Substitutions in a minibinder against a Rap1a immunity protein domain

The target, a Rap1a immunity protein domain-containing protein from Chromatiaceae (possibly one domain of it): MTFWPRNRDLESTRQSTSRHALAVATALSLTSGLALAVQDSDLRLDSTGDLYAVCSVPASAAEYPVTRQACRSFIEGVAQYHDLVSKGRMKRLYCTPKGSTVDNGVQVFNAWAAANASDTTLMGEEPAVGLIRALAAKYPCKG

The starting minibinder, 76 residues long: DLEEALEEVIEEAAEEVDDDDRDLKRKVFEAFKKRFAKGFENLSDEEQRALAVKIFKKFLKQFLKLFKKHEKFFSK

Here is the predicted structure of the unmutated complex.
């Protein structure tokens, strides 16, 4: 029976992964706190997909106070960057109406990311690039 | 003291920005620091402050990448 290794070989690999996940969850439970529900690994920011995960955490989730602030802060930072470099150095990439808020930006990004969630190329891009694509699609500049 | 720790992160990041636009890019970091610190001003313990500092470092790394990606646009 060499074609299919016995269950324990494959199960050992999967159960080792499961046991590591359970051990991590147990450790978090021992510290029991809203703050410890949000770990460094819960706030990955390597891709547009990671930004979408941070920005789409539901309001009922224990980590929401942290992830909401992280999401809003990142969008605001990119907007501040874009505003500063657009003062005569670079053409604007998007043109928000007067009165637009950071929360408008969150909604626009989340809608765009949901519509593109299966596009691994777009979701794999740098998070600021994905955010700018979403804002440009919603708020094109008039020529 | 969160803001002071974030300023140290900015000083380290600013050393990686050594072109004609250094002052502008630093203004971006300082503006972001102020908003970020306000969003996390009510942290309840030291572990949450350490987490906030790590999040800020991740964001600054993303802004550094954004600067590099757009450098050719600055030369126009």

The site centres on a target helix carrying Ala70, Ser73, Phe74, Gly77 and Tyr81, flanked by target Leu43, Leu45 and the segment from Glu126 to Ile132. The binder covers it with its second and third helices, placing phenylalanines and leucines in the middle and charged side chains around the rim. Below, residues belong to the binder unless marked as the target's. All structures and effects on binding come from prediction, not from experiment. Each variant is compared with the parent sequence, the best design up to that point.

1. Phe59Gln is predicted to improve binding. Phe59, on the third helix, lies against target Leu45, Ala70, Ser73 and Phe74. Glutamine still touches target Leu45 and Phe74 and adds a hydrogen bond to the backbone of target Ala70, which Phe40 now also reaches. This spot appears to suit a slimmer side chain with a polar tip. Gln59 enters the parent sequence.

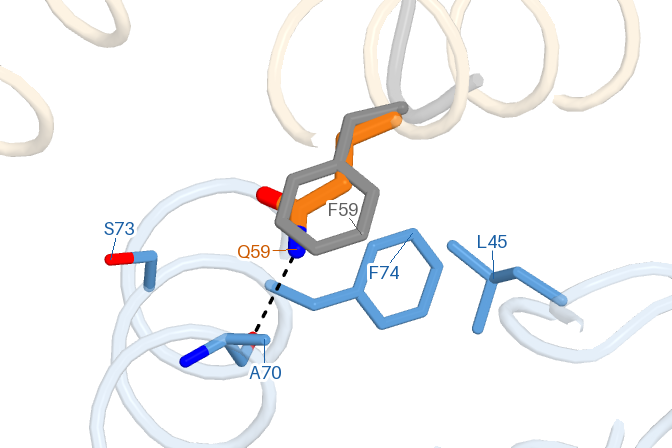
Phe59Gln beside target Leu45, Ala70, Ser73 and Phe74, with the old side chain in gray, the new one in orange and target residues in blue. Only one of the repeated predictions is pictured each time, with dashes for its possible hydrogen bonds; the discussion ignores those that don't recur across predictions.

2. Phe32His comes out far behind in the prediction. Phe32, on the second helix, covers target Ser73 and Gly77, small residues that leave room for a flat ring. With histidine, the binder cannot be placed reliably. A smaller, more polar ring is probably a poor cover for this shallow patch, and Phe32 stays.

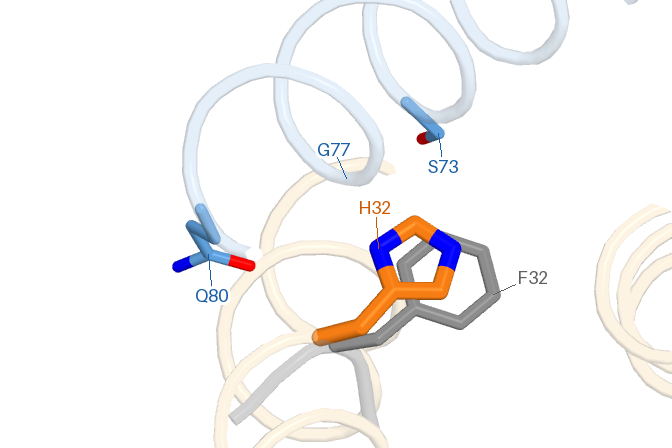
Phe32His, laid onto the parent's pose, with target Ser73, Gly77 and Gln80.

3. With Lys54Phe, predicted affinity falls sharply. Lys54, on the third helix, forms a salt bridge with target Asp40, whereas the variant yields no trustworthy complex. A bulky nonpolar ring may be ill suited to a position beside a carboxylate, although no modelled contacts are available to confirm this. The lysine is retained.

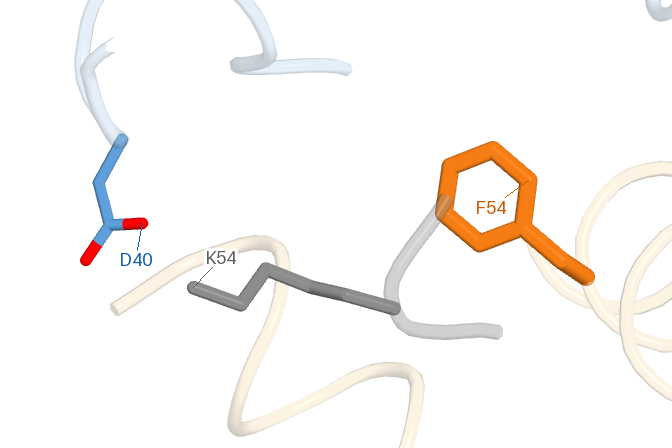
Lys54Phe, laid onto the parent's pose, with target Asp40.

4. Phe74Tyr is predicted to weaken binding. The binder's Phe74 sits in its C-terminal loop and rests on target Leu93, while tyrosine touches target Met90 instead. The added hydroxyl may make the ring less suited to lying against leucine. The parent sequence is unchanged.

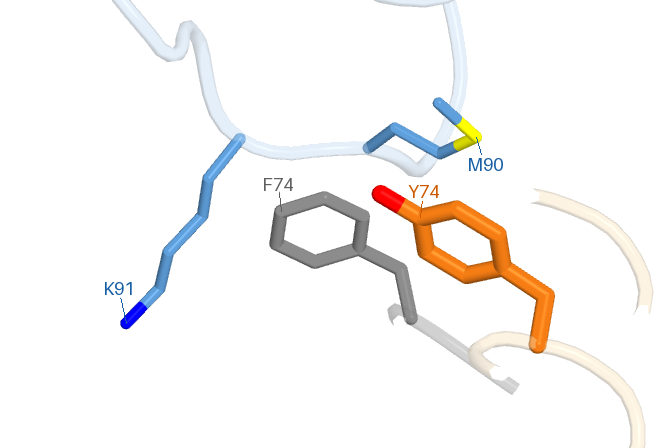
Phe74Tyr with target Met90 and Lys91, the old binder laid onto the new pose.

5. Gln62His with Lys69Ile comes out ahead in the prediction. Both sit on the third helix. Like glutamine, His62 hydrogen-bonds to the backbone of target Leu45 and fits against target Leu45, Phe74 and Pro127. Ile69 touches target Glu126, where lysine touched target Val129. Elsewhere, the Ala31 backbone gains a hydrogen bond to target Gln80, and Lys58 loses its packing against target Leu43. Neither substitution can be credited alone, and both are carried forward.

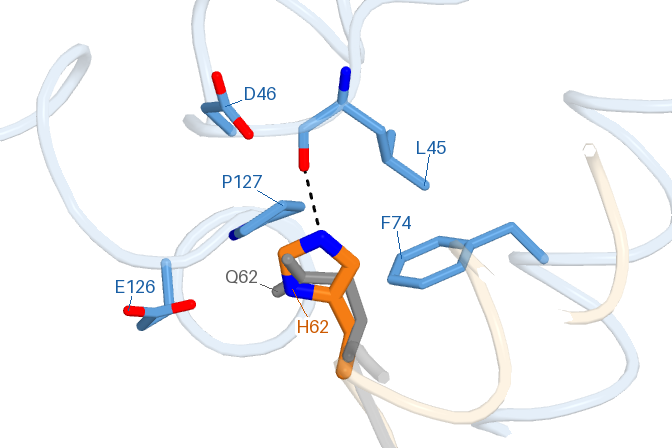
Gln62His with target Leu45, Asp46, Phe74, Glu126 and Pro127.

6. Leu51Ile with Leu66Pro is predicted to be very harmful. On the third helix, Leu51 meets target Val38, Leu43 and Val66, and Leu66 meets target Tyr81, Ala128 and Ile132. No dependable binding mode emerges for the variant. Proline, which disrupts helical hydrogen bonding, is the likelier cause, but the branched isoleucine may contribute. Both leucines stay.

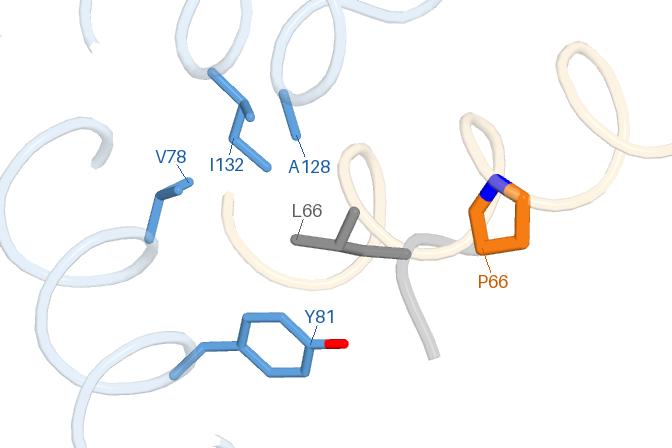
Leu66Pro, laid onto the parent's pose, with target Val78, Tyr81, Ala128 and Ile132.

7. Gln59Leu and Ile69Met together are predicted to impair binding severely. Leu59 touches target Leu45 and Phe74 but cannot supply the hydrogen bond to target Ala70, while Met69 keeps the contact with target Glu126. Ala31 and Arg35 also lose their hold on target Gln80. The result fits a preference for a polar tip at position 59, though the pair does not isolate it. Neither is kept.

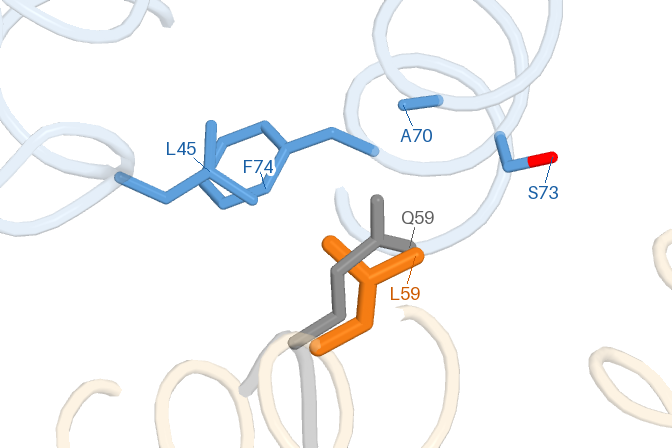
Gln59Leu with target Leu45, Ala70, Ser73 and Phe74.

8. For Phe40Arg, predicted affinity falls steeply. Phe40, on the second helix, covers target Gln69 and Ala70. Arginine exchanges that packing for a hydrogen bond to target Gln69, and the hydrogen bonds from Gln59 to target Ala70 and from Ala31 to target Gln80 disappear. The ring probably helps seat the binder along the target helix, and it is retained.

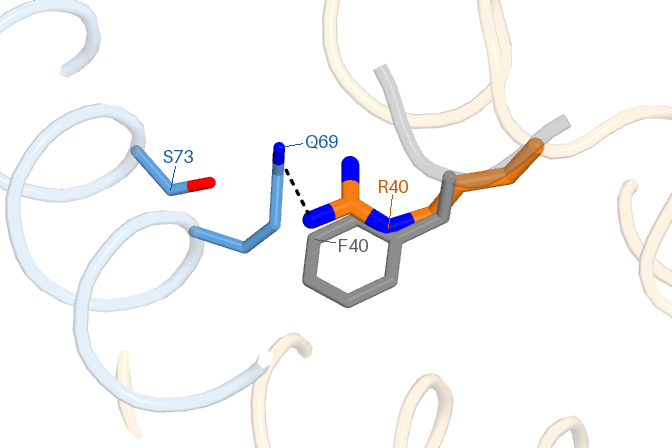
Phe40Arg with target Gln69 and Ser73, the old binder laid onto the new pose.

9. Gln48Glu with His62Gln is predicted to be harmless, but brings no gain. Gln48, early in the third helix, rests on target Leu34, whereas glutamate only grazes target Ser32, Leu34 and Ala35. The restored Gln62 makes the same contacts as histidine, which suggests that either residue can serve there. The parent sequence stands.

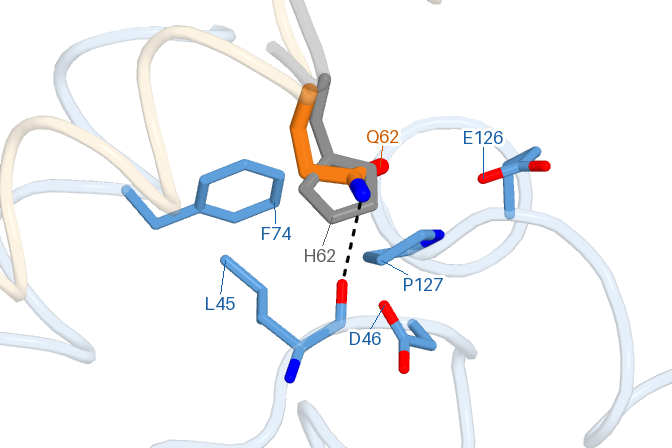
His62Gln with target Leu45, Asp46, Phe74, Glu126 and Pro127.

10. Phe36Tyr with Glu71Pro comes out a long way behind in the prediction. In the parent, Phe36 lies on target Ser73 and Glu71 forms a salt bridge with target Arg89. The variant's placement is too uncertain to interpret. The hydroxyl could crowd the target helix, or proline could distort the end of the binder's third helix. Both are discarded.

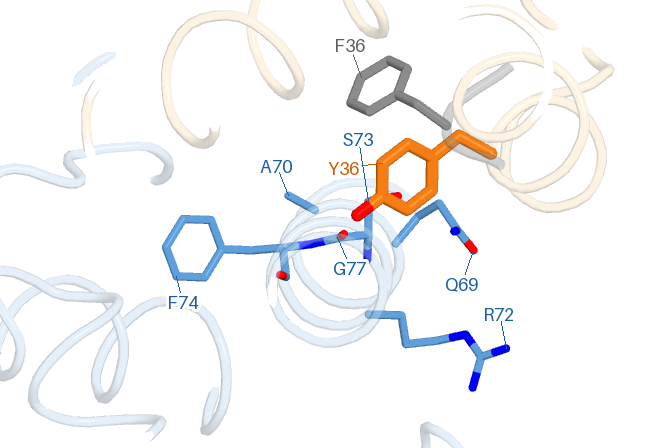
Phe36Tyr, laid onto the parent's pose, with target Gln69, Ala70, Arg72, Ser73, Phe74 and Gly77.

11. Phe40Leu with Glu71Ile is predicted to weaken binding greatly. Leu40 touches target Pro65 and Gln69, leaving target Ala70, and Ile71 makes no lasting contact. The binder shifts, gaining backbone hydrogen bonds to target Gln69 but losing contacts with target Gln80 and Leu84. This again suggests that Phe40 sets the binder's position, although Ile71 may share responsibility. Neither is adopted.

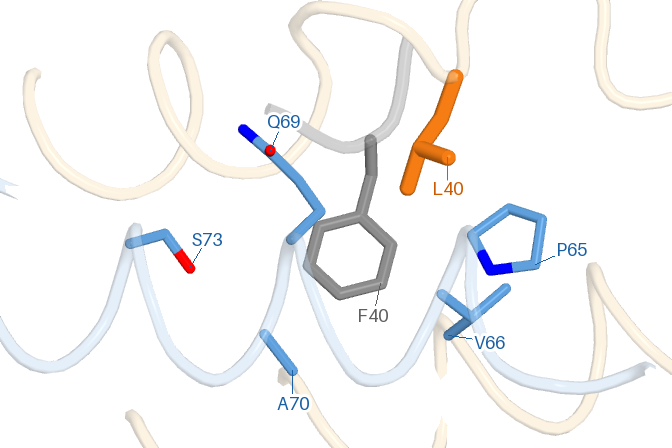
Phe40Leu with target Pro65, Val66, Gln69, Ala70 and Ser73.

12. Lys54Arg leaves predicted affinity about level. Arginine keeps the positive charge but only brushes target Asp40, and the salt bridge from Asp21 to target Arg89 also lapses. Neither bridge seems essential, so the earlier result with Phe54 more likely reflects the nonpolar ring than the missing ion pair. Lys54 remains.

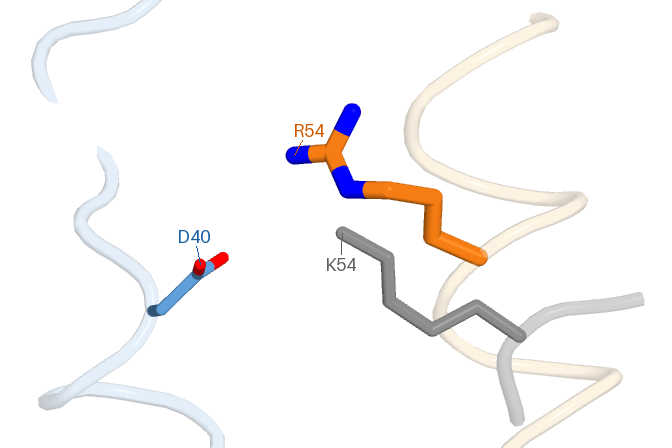
Lys54Arg with target Asp40.

13. His62Asn is predicted to be strongly harmful. Asparagine preserves the hydrogen bond to the backbone of target Leu45 and the contacts with target Phe74 and Pro127, but no longer packs against that leucine. Ala31 loses target Gln80, and Ile69 loses target Glu126. Histidine and glutamine both reach farther, so length appears to matter alongside hydrogen bonding. His62 stays.

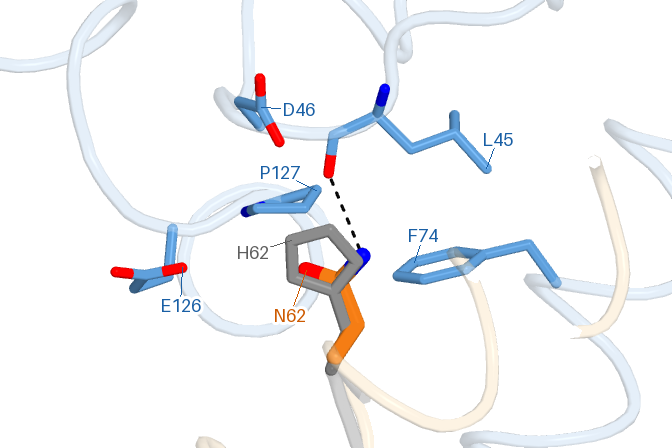
His62Asn with target Leu45, Asp46, Phe74, Glu126 and Pro127.

14. Glu71Arg comes out roughly even with the parent sequence in the prediction. Arg71 has no persistent partner, and target Arg89 loses its salt bridges to both Glu71 and Asp21. Tolerance of a charge reversal implies that these rim pairs contribute little, and points toward Phe40Leu as the main problem in variant 11. Glu71 is kept.

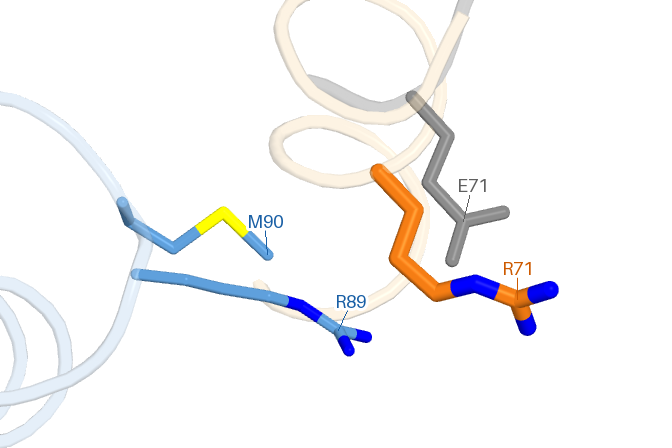
Glu71Arg with target Arg89 and Met90.

15. Ser75Pro is predicted to be neutral. Neither residue holds a contact with the target, although the Phe32 backbone gains a hydrogen bond to target Gln80 and Lys65 settles against target Glu126. Proline is presumably tolerated because the terminal loop has no helix to break. It is not carried forward.

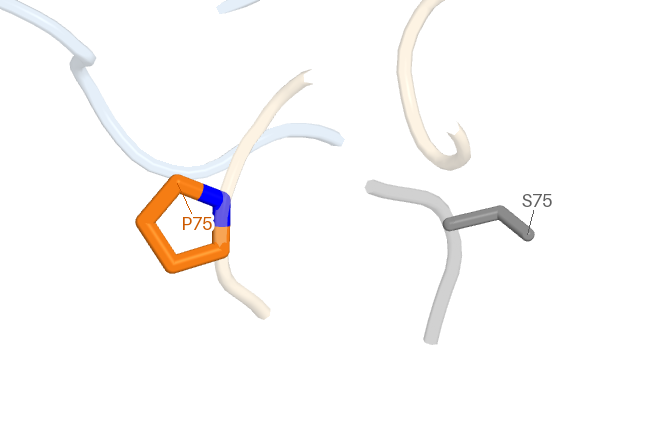
Ser75Pro, the old binder laid onto the new pose, with no target residue near enough to draw.

16. With Lys25Met, predicted affinity rises. Lys25, on the second helix, has no stable contact, whereas methionine reaches target Tyr81. A flexible nonpolar chain suits an aromatic surface and plausibly extends the hydrophobic cluster around that ring. Hydrogen bonds also form from Gln59 to target Ser73 and from Lys58 to the backbone of target Leu43, while Leu24, Phe40 and Ile69 give up contacts with target Leu84, Ala70 and Glu126, respectively. Met25 joins the parent sequence.

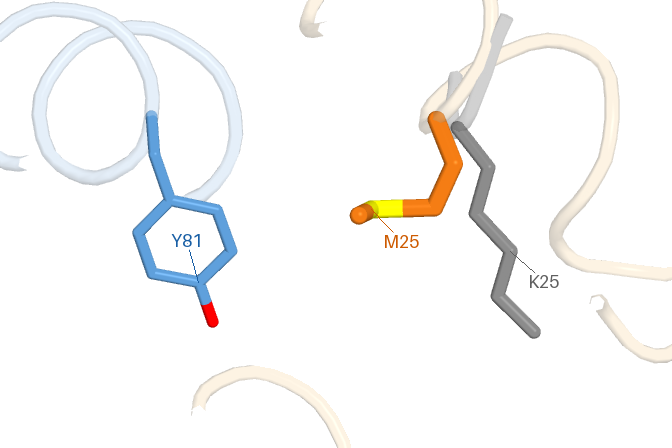
Lys25Met with target Tyr81.

17. Met25Asp with Glu71Gln is predicted to impair binding heavily. The parent has Met25 on target Tyr81 and Glu71 against target Arg89 and Met90, but the variant finds no convincing placement. Since position 71 earlier tolerates arginine, the short, charged aspartate beside the tyrosine ring is the more probable cause. Both substitutions are dropped.

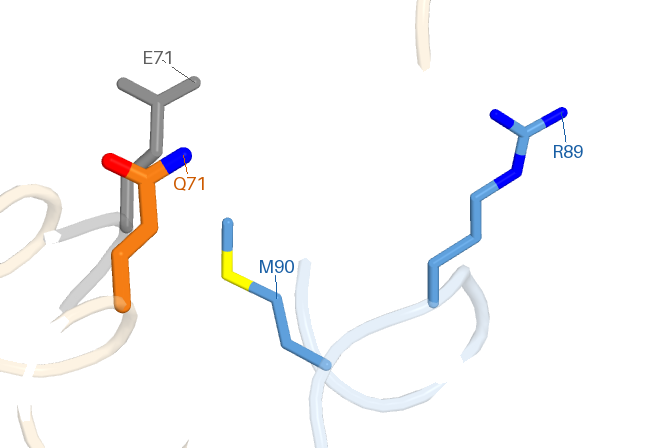
Glu71Gln with target Arg89 and Met90.

18. Leu24Ala comes out far behind in the prediction. Leu24, on the second helix, touches target Val85, while alanine makes no consistent contact. Farther away, Gln59 loses its hydrogen bonds to target Ala70 and Ser73, and Lys58 leaves target Leu45. The leucine's bulk may therefore steady the wider interface, and it is retained.

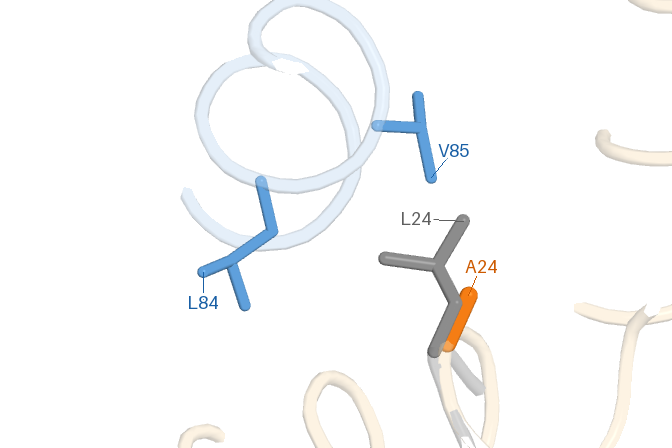
Leu24Ala with target Leu84 and Val85.

The best design is variant 16, which carries Lys25Met, Phe59Gln, Gln62His and Lys69Ile. It comes out far ahead of the starting design in the prediction, and its interface is modelled with confidence.

Its sequence: DLEEALEEVIEEAAEEVDDDDRDLMRKVFEAFKKRFAKGFENLSDEEQRALAVKIFKKQLKHFLKLFKIHEKFFSK

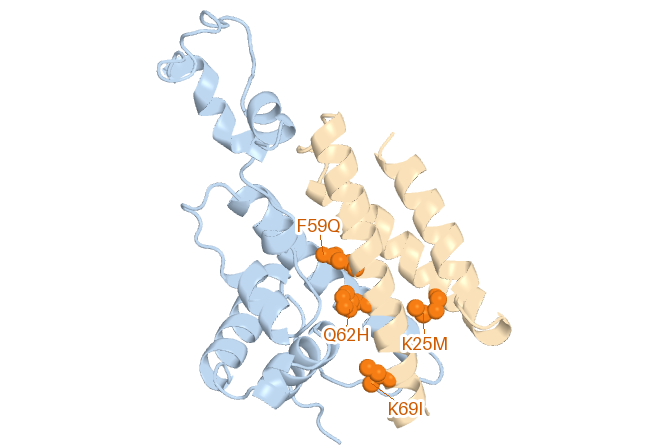
The final complex, with the target in pale blue, the binder in pale orange and the side chains that differ from the start as orange spheres.

Against this target, the predictions favor a hydrophobic face with a few well-placed hydrogen bonds. Phenylalanines at positions 32, 36 and 40 cover the target helix from Gln69 to Gly77. Met25, Val28, Leu66 and Phe67 surround target Tyr81, while Leu24 and Leu51 meet nonpolar patches toward either end of the site. Position 59 does best with glutamine, which bonds to the target helix, and position 62 with histidine or glutamine, long enough both to bond with and to lie against target Leu45.

The rim salt bridges appear less important, as arginine is tolerated at positions 54 and 71. The predictions disfavor shortening Leu24 or His62, putting polar residues in place of Phe32 or Phe40, and introducing phenylalanine at position 54 or tyrosine at the binder's position 74. Proline within the third helix and aspartate at position 25 also look best avoided, though that evidence comes only from paired substitutions.